# Acyl Carrier Protein and a Nanobody: A Case Study in Side-Chain Recognition

The target is the acyl carrier protein ACP from *Teredinibacter turnerae*.

Target sequence: MSMHDQLAALIESLLDIDMEELTADSHFKDLPGWDSVNAMRLIAHIETEFAIKLPIKEYLKAETLADVQTLIARAA

Starting nanobody sequence: QVQLVESGGGLVQVGGSLRLSCVVSGSIGSTYSLGWYRQAPGKRREMVADIDGFDRKFYAGSVKGRFTISRDNAKKTSYLQMNNVKPEDTGVYYCRLDQPKKYWGQGTQVTVSS

Computed backbone of the complex, before any changes:
Amino acid sequence: MSMHDQLAALIESLLDIDMEELTADSHFKDLPGWDSVNAMRLIAHIETEFAIKLPIKEYLKAETLADVQTLIARAA
Amino acid sequence: QVQLVESGGGLVQVGGSLRLSCVVSGSIGSTYSLGWYRQAPGKRREMVADIDGFDRKFYAGSVKGRFTISRDNAKKTSYLQMNNVKPEDTGVYYCRLDQPKKYWGQGTQVTVSS
């Protein structure tokens, strides 16, 4: 399972949505239910699921799934 | 096989308190997230509270300051303490476990009456 597939599945679960077309270029602000609470939930669940720590300042600047995938890859 | 069982729902008066419990049974890993969601008639299910594998807690704005999520890892149990309840808190409350598969409980009804 690719990192994109894992991240997309996590996002769909956290937001309780069924999105068929999440891509690396998808913007978080366009996702149903995206807000500051869910932004902080996402990094927490990423750190839990991937057993890593992400730099919070860089994470908060991320606009797309690809931005977050890059951060995950660096922390692995 | 993982199963989630909610309990503690019922009728509560406006301004009152209620404590919900969610017991997880089955084989699960050492780190997992537990959440509480609710659904009122005619509305989407919404997140109420979430606790991650490192005990970080998150709340919907509508319940922050009134509801408290906690967990007892030894008992594999999550709690939702609901204080100062409002009519808008009426709905079915669901427990959810995330590890990597998503598991839902059957839900417990909470009804807030005046």

Every structure and every outcome described here is a prediction model's view of the interface, not a laboratory result.

## The three binding loops

The first variant carries two substitutions, S to N at position 33 in CDR1 and R to L at position 56 in CDR2, counting residues sequentially along the chain. It seems that this variant binds the target less strongly than the parent sequence, as predicted, so the parent is kept. The model finds no trustworthy placement for either the parent or the variant. No contact can therefore explain the result, and the two changes cannot be separated.

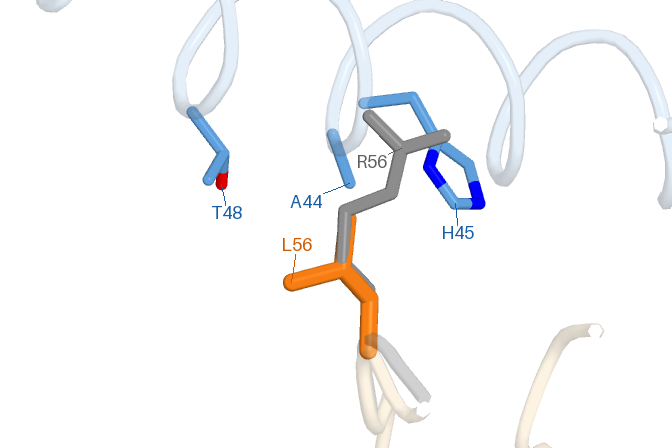
Close-up of R to L at position 56, with the old side chain gray, the new one orange and target residues A44, H45 and T48 blue; the old binder is laid onto the new pose. Here and below, any dashes link polar atoms that lie close in one sampled model; the text goes by what most predictions agree on, which may be fewer bonds.

The next variant makes one substitution, D to L at position 50 in CDR2. Taken on its own, it appears to disfavor binding in the prediction, and the parent sequence stays. The change swaps a negatively charged side chain for a greasy one. With no dependable pose on either side of the change, the cause stays open.

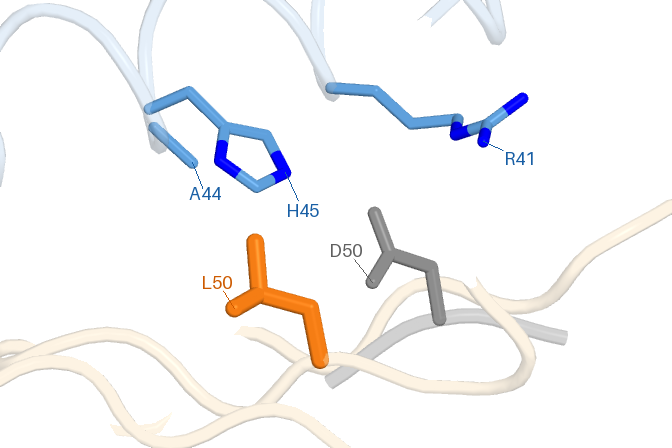
Close-up of D to L at position 50, with target residues R41, A44 and H45.

In CDR3, the substitution is R to F at position 96. Here's the takeaway: predicted binding deteriorates, and the parent sequence is retained. A long, positively charged side chain gives way to a flat aromatic one, but neither binder is placed confidently enough to show what R96 or F96 would meet on the target.

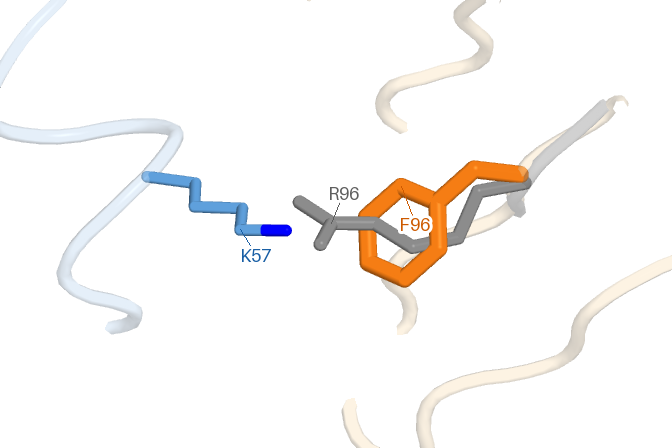
Close-up of R to F at position 96, with target residue K57; the old binder is laid onto the new pose.

Back in CDR2, the substitution is G to Q at position 53. Here's what it does to this binder: it lowers the predicted affinity, and the parent sequence is unchanged. Glycine has no side chain, while glutamine adds a sizeable polar one. Whether that bulk is the problem cannot be read from the models, which again offer no reliable pose.

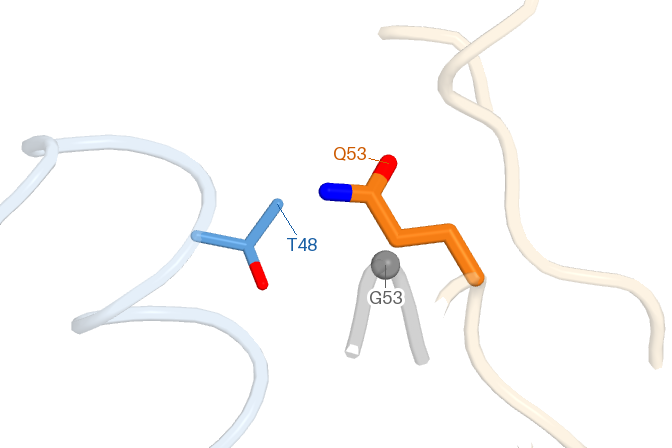
Close-up of G to Q at position 53, with target residue T48.

The next variant combines F to L at position 54 in CDR2 with D to Y at position 98 in CDR3. It seems that this variant binds the target more strongly than the parent sequence, by the model's estimate, and it becomes the new parent. The binder now has a confident pose. Y98 lies against the target's S13, L14 and H45 and hydrogen-bonds to R41, while its backbone hydrogen-bonds to S13. L54 makes no steady contact. Tyrosine's mix of aromatic surface and polar hydroxyl plausibly suits this mixed patch, although the pair was tested together and the gain cannot be assigned to Y98 alone.

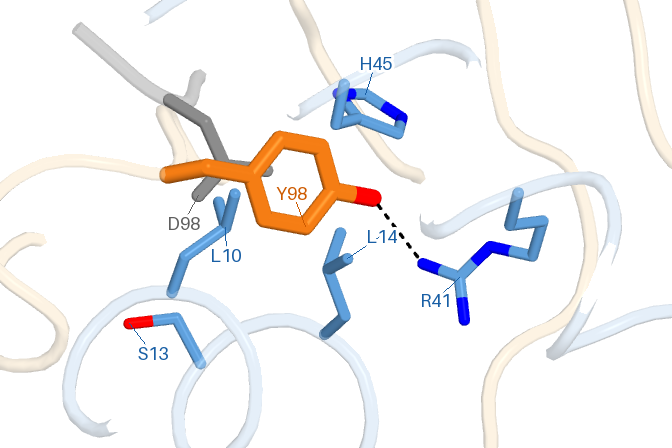
Close-up of D to Y at position 98, with target residues L10, S13, L14, R41 and H45.

## The CDR2 face and the target's central helix

The substitution here is I to V at position 51 in CDR2. Taken on its own, it appears to be binding-neutral in the prediction, and the parent sequence is kept. Both side chains only graze the target's H45. They are also close relatives, both nonpolar and differing by a single carbon, which probably explains the small effect. The backbone hydrogen bond from Y98 to S13 disappears from the model, yet the outcome barely moves.

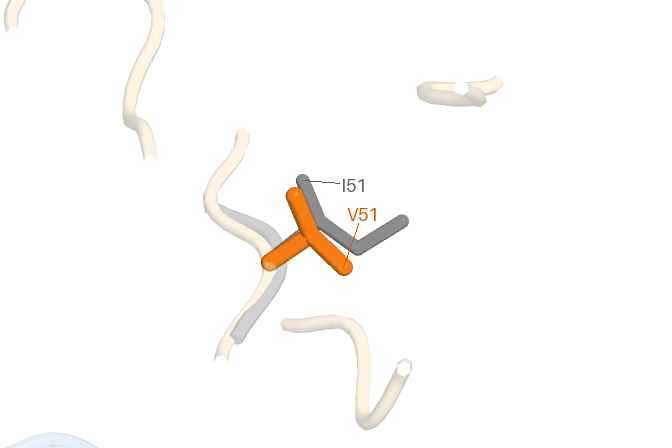
Close-up of I to V at position 51; no target residue is close enough to be drawn.

At position 56 in CDR2, the substitution is R to F. Here's the takeaway: predicted binding deteriorates sharply, and the parent sequence stands. In the parent, R56 rests on the target's A44 and forms a salt bridge with E47. With F56 the confident pose is gone. Phenylalanine has no charge to offer E47, a likely part of the loss.

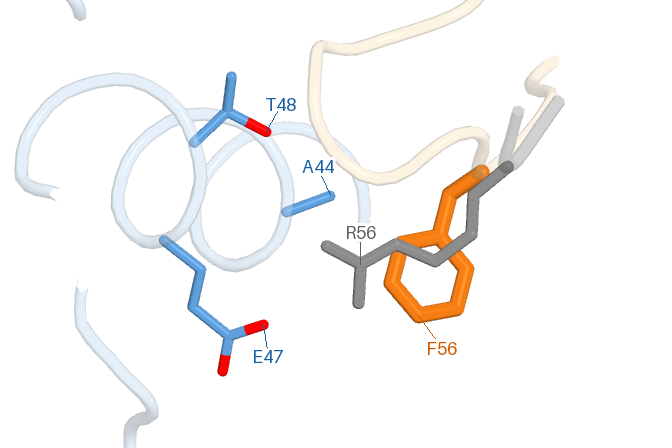
Close-up of R to F at position 56, with target residues A44, E47 and T48; the variant is laid onto the earlier design's pose.

Two positions further along CDR2, the substitution is F to Q at position 58. Here's what it does to this binder: it lowers the predicted affinity, and the parent sequence remains. F58 covers the target's M40, R41 and A44, and Q58 leaves the model without a dependable pose. A polar amide is probably a poorer partner than an aromatic ring for the nonpolar surface of M40 and A44.

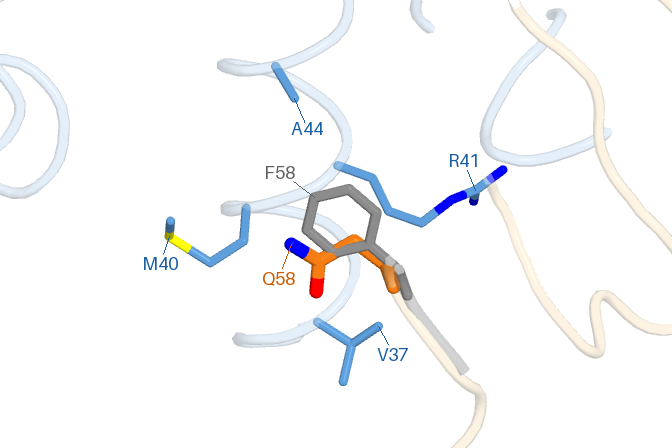
Close-up of F to Q at position 58, with target residues V37, M40, R41 and A44.

The next variant pairs D to N at position 50 with D to F at position 52, both in CDR2. It seems that this variant binds the target far less strongly than the parent sequence, as modelled, so it is set aside. D50 forms a salt bridge with the target's R41 and a hydrogen bond with H45, while D52 touches A44. Asparagine keeps D50's approximate size and polarity but not its charge, so a lost salt bridge may contribute. The share owed to F52 is unknown, and no reliable pose survives.

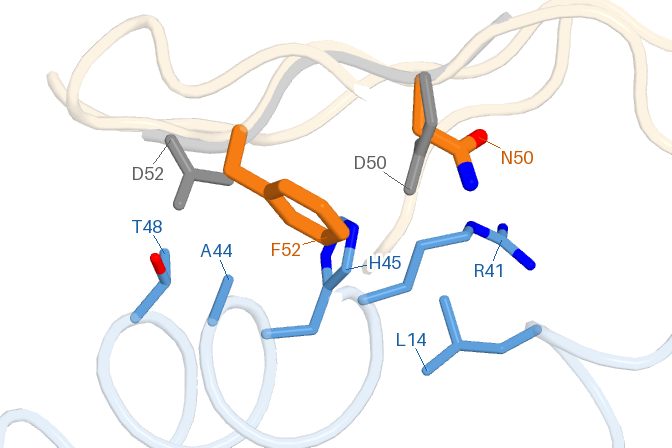
Close-up of D to N at position 50 and D to F at position 52, with target residues L14, R41, A44, H45 and T48; the variant is laid onto the earlier design's pose.

Another CDR2 pair follows: D to S at position 50 and F to D at position 58. Taken together, these substitutions appear to disfavor binding strongly in the prediction, and the parent sequence is kept. The parent's D50 pairs with R41 and H45, and its F58 lies over M40, R41 and A44. The variant removes a negative charge at one position and an aromatic surface at the other. Either loss could matter, and with the confident pose gone the contacts cannot divide the blame.

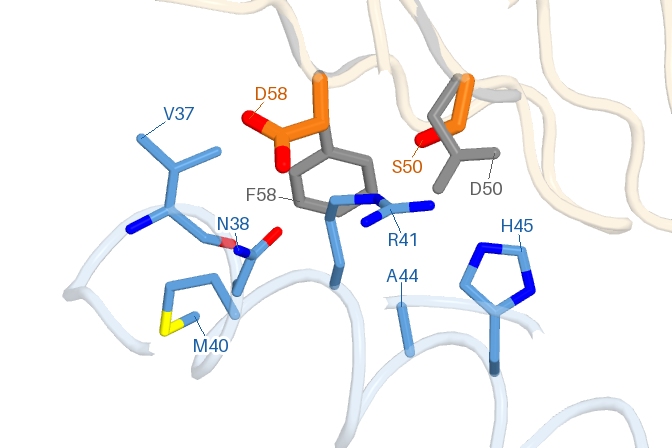
Close-up of F to D at position 58 and D to S at position 50, with target residues V37, N38, M40, R41, A44 and H45; the variant is laid onto the earlier design's pose.

The next variant joins F to M at position 58 in CDR2 with Y to N at position 98 in CDR3. Here's the takeaway: predicted binding deteriorates badly, and the parent sequence is not replaced. Methionine is still nonpolar but lacks F58's ring. Asparagine is smaller than Y98 and has no aromatic surface to set against S13, L14 and H45. The model loses its confident pose, and the two effects remain entangled.

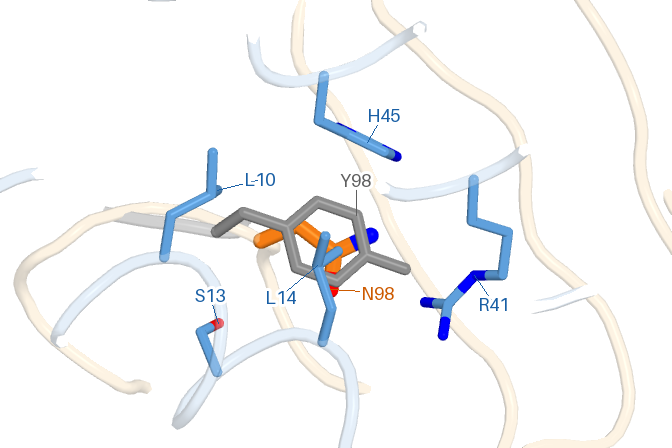
Close-up of Y to N at position 98, with target residues L10, S13, L14, R41 and H45.

## CDR3 at S13 and L14, CDR1 at T48

In CDR3, the substitution is R to W at position 96. Here's what it does to this binder: it raises the predicted affinity by a large margin, and the variant becomes the new parent. R96 already touches S13 and hydrogen-bonds to its backbone. W96 keeps a hydrogen bond to S13 and also covers L14, where its broad nonpolar surface is probably a better match. Elsewhere, the binder's Y37 gains contacts with S13 and L14, and R44 reaches P32, while R56 gives up its salt bridge with E47. Since F96 did not help the starting sequence, an aromatic ring here may not be enough by itself.

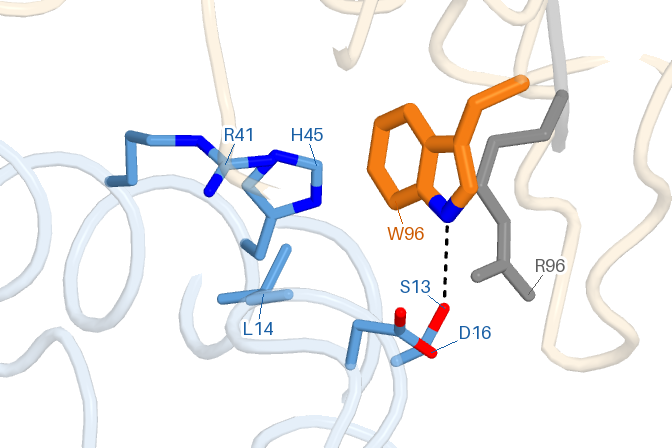
Close-up of R to W at position 96, with target residues S13, L14, D16, R41 and H45.

In CDR1, the substitution is T to I at position 31. It seems that this variant binds the target about as strongly as the parent sequence, according to the model, and the parent is kept. Both T31 and I31 make only slight contact with the target's T48. A side chain at the margin probably has little influence, even when it changes from polar to nonpolar.

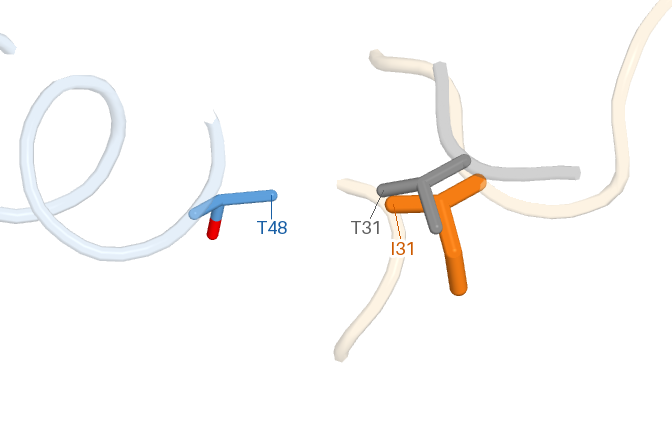
Close-up of T to I at position 31, with target residue T48.

The substitution at position 98 in CDR3 is now Y to D. Taken on its own, it appears to disfavor binding strongly in the prediction, and the parent sequence stays. In this parent, Y98 lies against L10, S13 and E49 and hydrogen-bonds to E49. Aspartate offers no aromatic surface and would bring a negative charge towards the like-charged E49, a plausible reason for the lost pose.

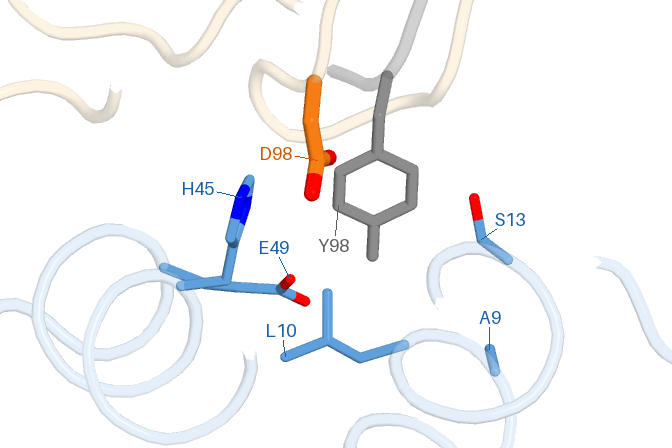
Close-up of Y to D at position 98, with target residues A9, L10, S13, H45 and E49.

Near the end of CDR3, the substitution is K to P at position 102. Here's the takeaway: predicted binding deteriorates greatly, and the parent sequence is retained. K102 rests on S13, whereas P102 only grazes T48 in a shifted pose. W96 gains contact with H45, but Y37 loses its hold on L14 and R44 its contact with P32. Proline lacks lysine's long, charged side chain, which may be why the original contact is not kept.

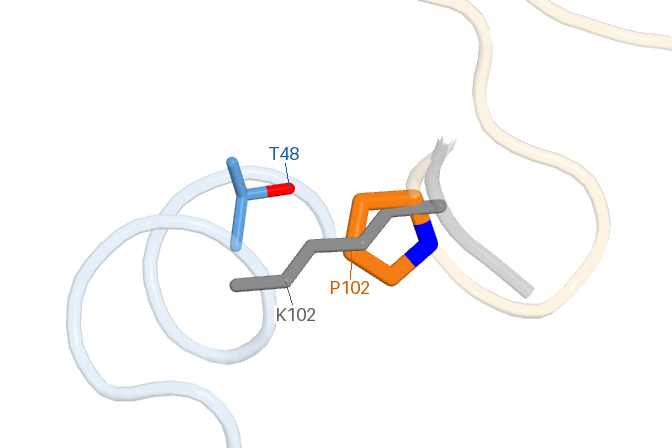
Close-up of K to P at position 102, with target residue T48; the old binder is laid onto the new pose.

## CDR2 and CDR3 together

The next variant makes two neighboring CDR2 substitutions, D to V at position 52 and G to A at position 53. Here's what the pair does to this binder: it raises the predicted affinity, and the variant becomes the new parent. D52 only skims A44 and H45, while V52 sits firmly against both. G53 has no steady contact, but A53 meets T48. Small nonpolar side chains plausibly suit this surface near A44. W96 also gains contact with H45, while S33 loses a hydrogen bond to it. The two changes are not tested apart.

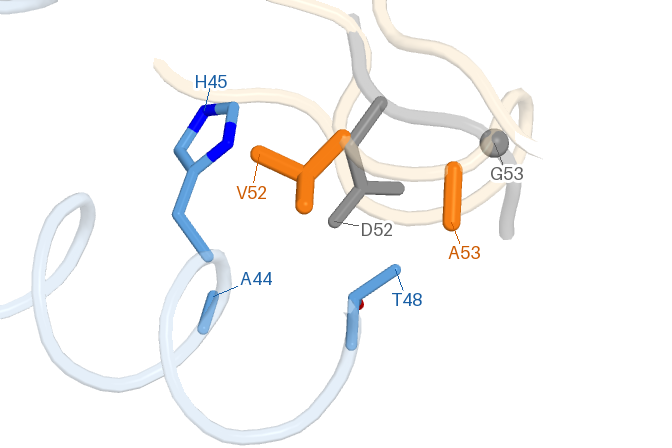
Close-up of D to V at position 52 and G to A at position 53, with target residues A44, H45 and T48.

The following variant combines Y to E at position 59 in CDR2 with Y to I at position 98 in CDR3. It seems that this variant binds the target far less strongly than the parent sequence, as predicted, so it is not carried forward. Position 59 merely brushes V37 before and after. Y98 changes more: its contacts with L10 and S13 weaken to a graze in I98, and the hydrogen bond to E49 is lost. Isoleucine is nonpolar but cannot supply tyrosine's hydroxyl, a likely part of the loss, though E59 may also contribute. Y37 and W96 lose contacts around S13 and L14 as well.

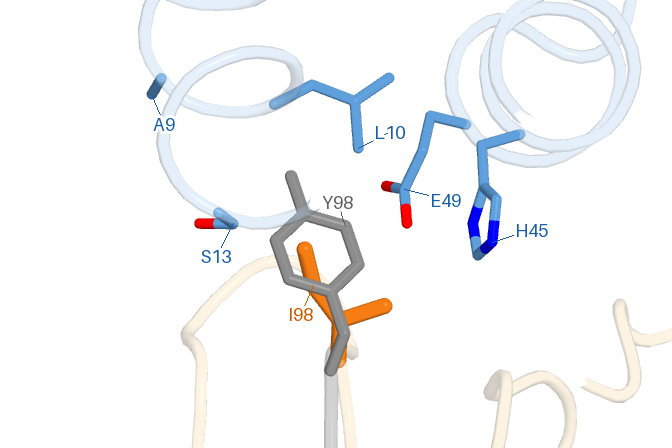
Close-up of Y to I at position 98, with target residues A9, L10, S13, H45 and E49.

The next variant combines V to D at position 52 in CDR2 with W to R at position 96 in CDR3. Taken together, these substitutions appear to disfavor binding strongly in the prediction, and the parent sequence is kept. D52 returns to skimming A44 and H45. R96 retains a hydrogen bond to S13 but loses W96's broad contact with S13, L14 and H45. Both changes trade nonpolar surface for charge, which probably suits this patch poorly, though their separate shares are unresolved.

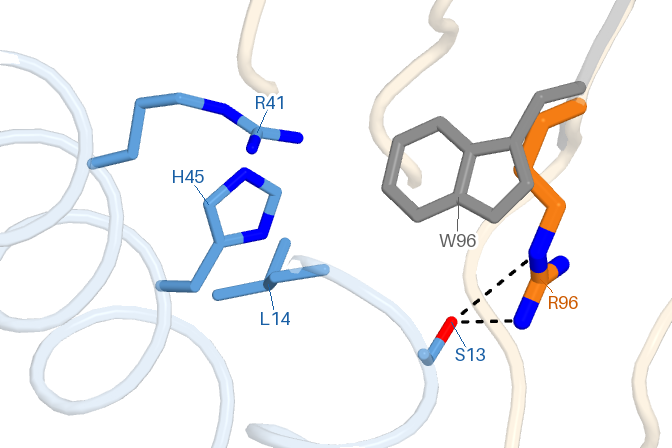
Close-up of W to R at position 96, with target residues S13, L14, R41 and H45.

## The complete interface

The best design overall is the variant with V52 and A53, which also carries L54, W96 and Y98. It is predicted to bind far more strongly than the starting sequence, with a confident interface.

Final nanobody sequence: QVQLVESGGGLVQVGGSLRLSCVVSGSIGSTYSLGWYRQAPGKRREMVADIVALDRKFYAGSVKGRFTISRDNAKKTSYLQMNNVKPEDTGVYYCWLYQPKKYWGQGTQVTVSS

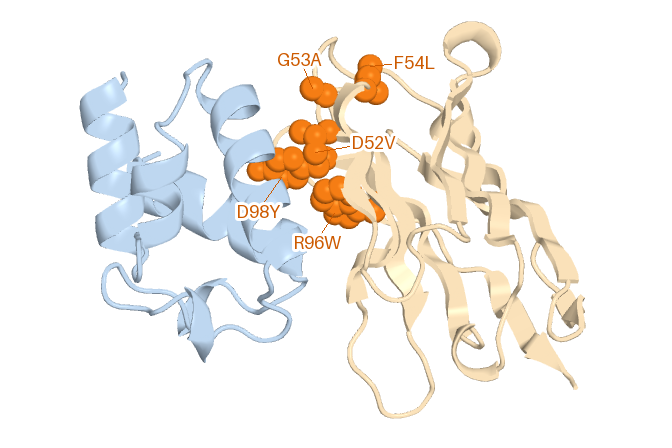
The whole final complex, with the target pale blue, the binder pale orange and the side chains that differ from the start shown as orange spheres.

## What this target wants from a binder

The predictions favor a large aromatic side chain at position 96, where tryptophan covers S13, L14 and H45. Arginine does worse there, and phenylalanine did not help the starting sequence. They favor tyrosine at position 98, which combines contact with L10 and S13 with a hydrogen bond to E49. Aspartate is the clearest choice to avoid there; asparagine and isoleucine also fared badly, but only alongside other changes.

In CDR2, the predictions favor an acid at position 50, facing R41 and H45, and phenylalanine at position 58, over M40, R41 and A44. Glutamine at 58 is disfavored on its own. Valine at 52 and alanine at 53 look favorable as a pair, whereas a larger glutamine at 53 did not help the starting sequence. Arginine at 56 is better kept than replaced by phenylalanine, although its salt bridge with E47 is absent from the final interface.

Around these loops, Y37 engages S13, L14 and R41, R44 reaches L15 and P32, and R45 forms a salt bridge with D16. These framework contacts were never tested by substitution. K102, resting on S13, is best not exchanged for proline. Overall, the predictions favor nonpolar and aromatic surface against L14, M40 and A44, with opposite charges placed at R41 and D16.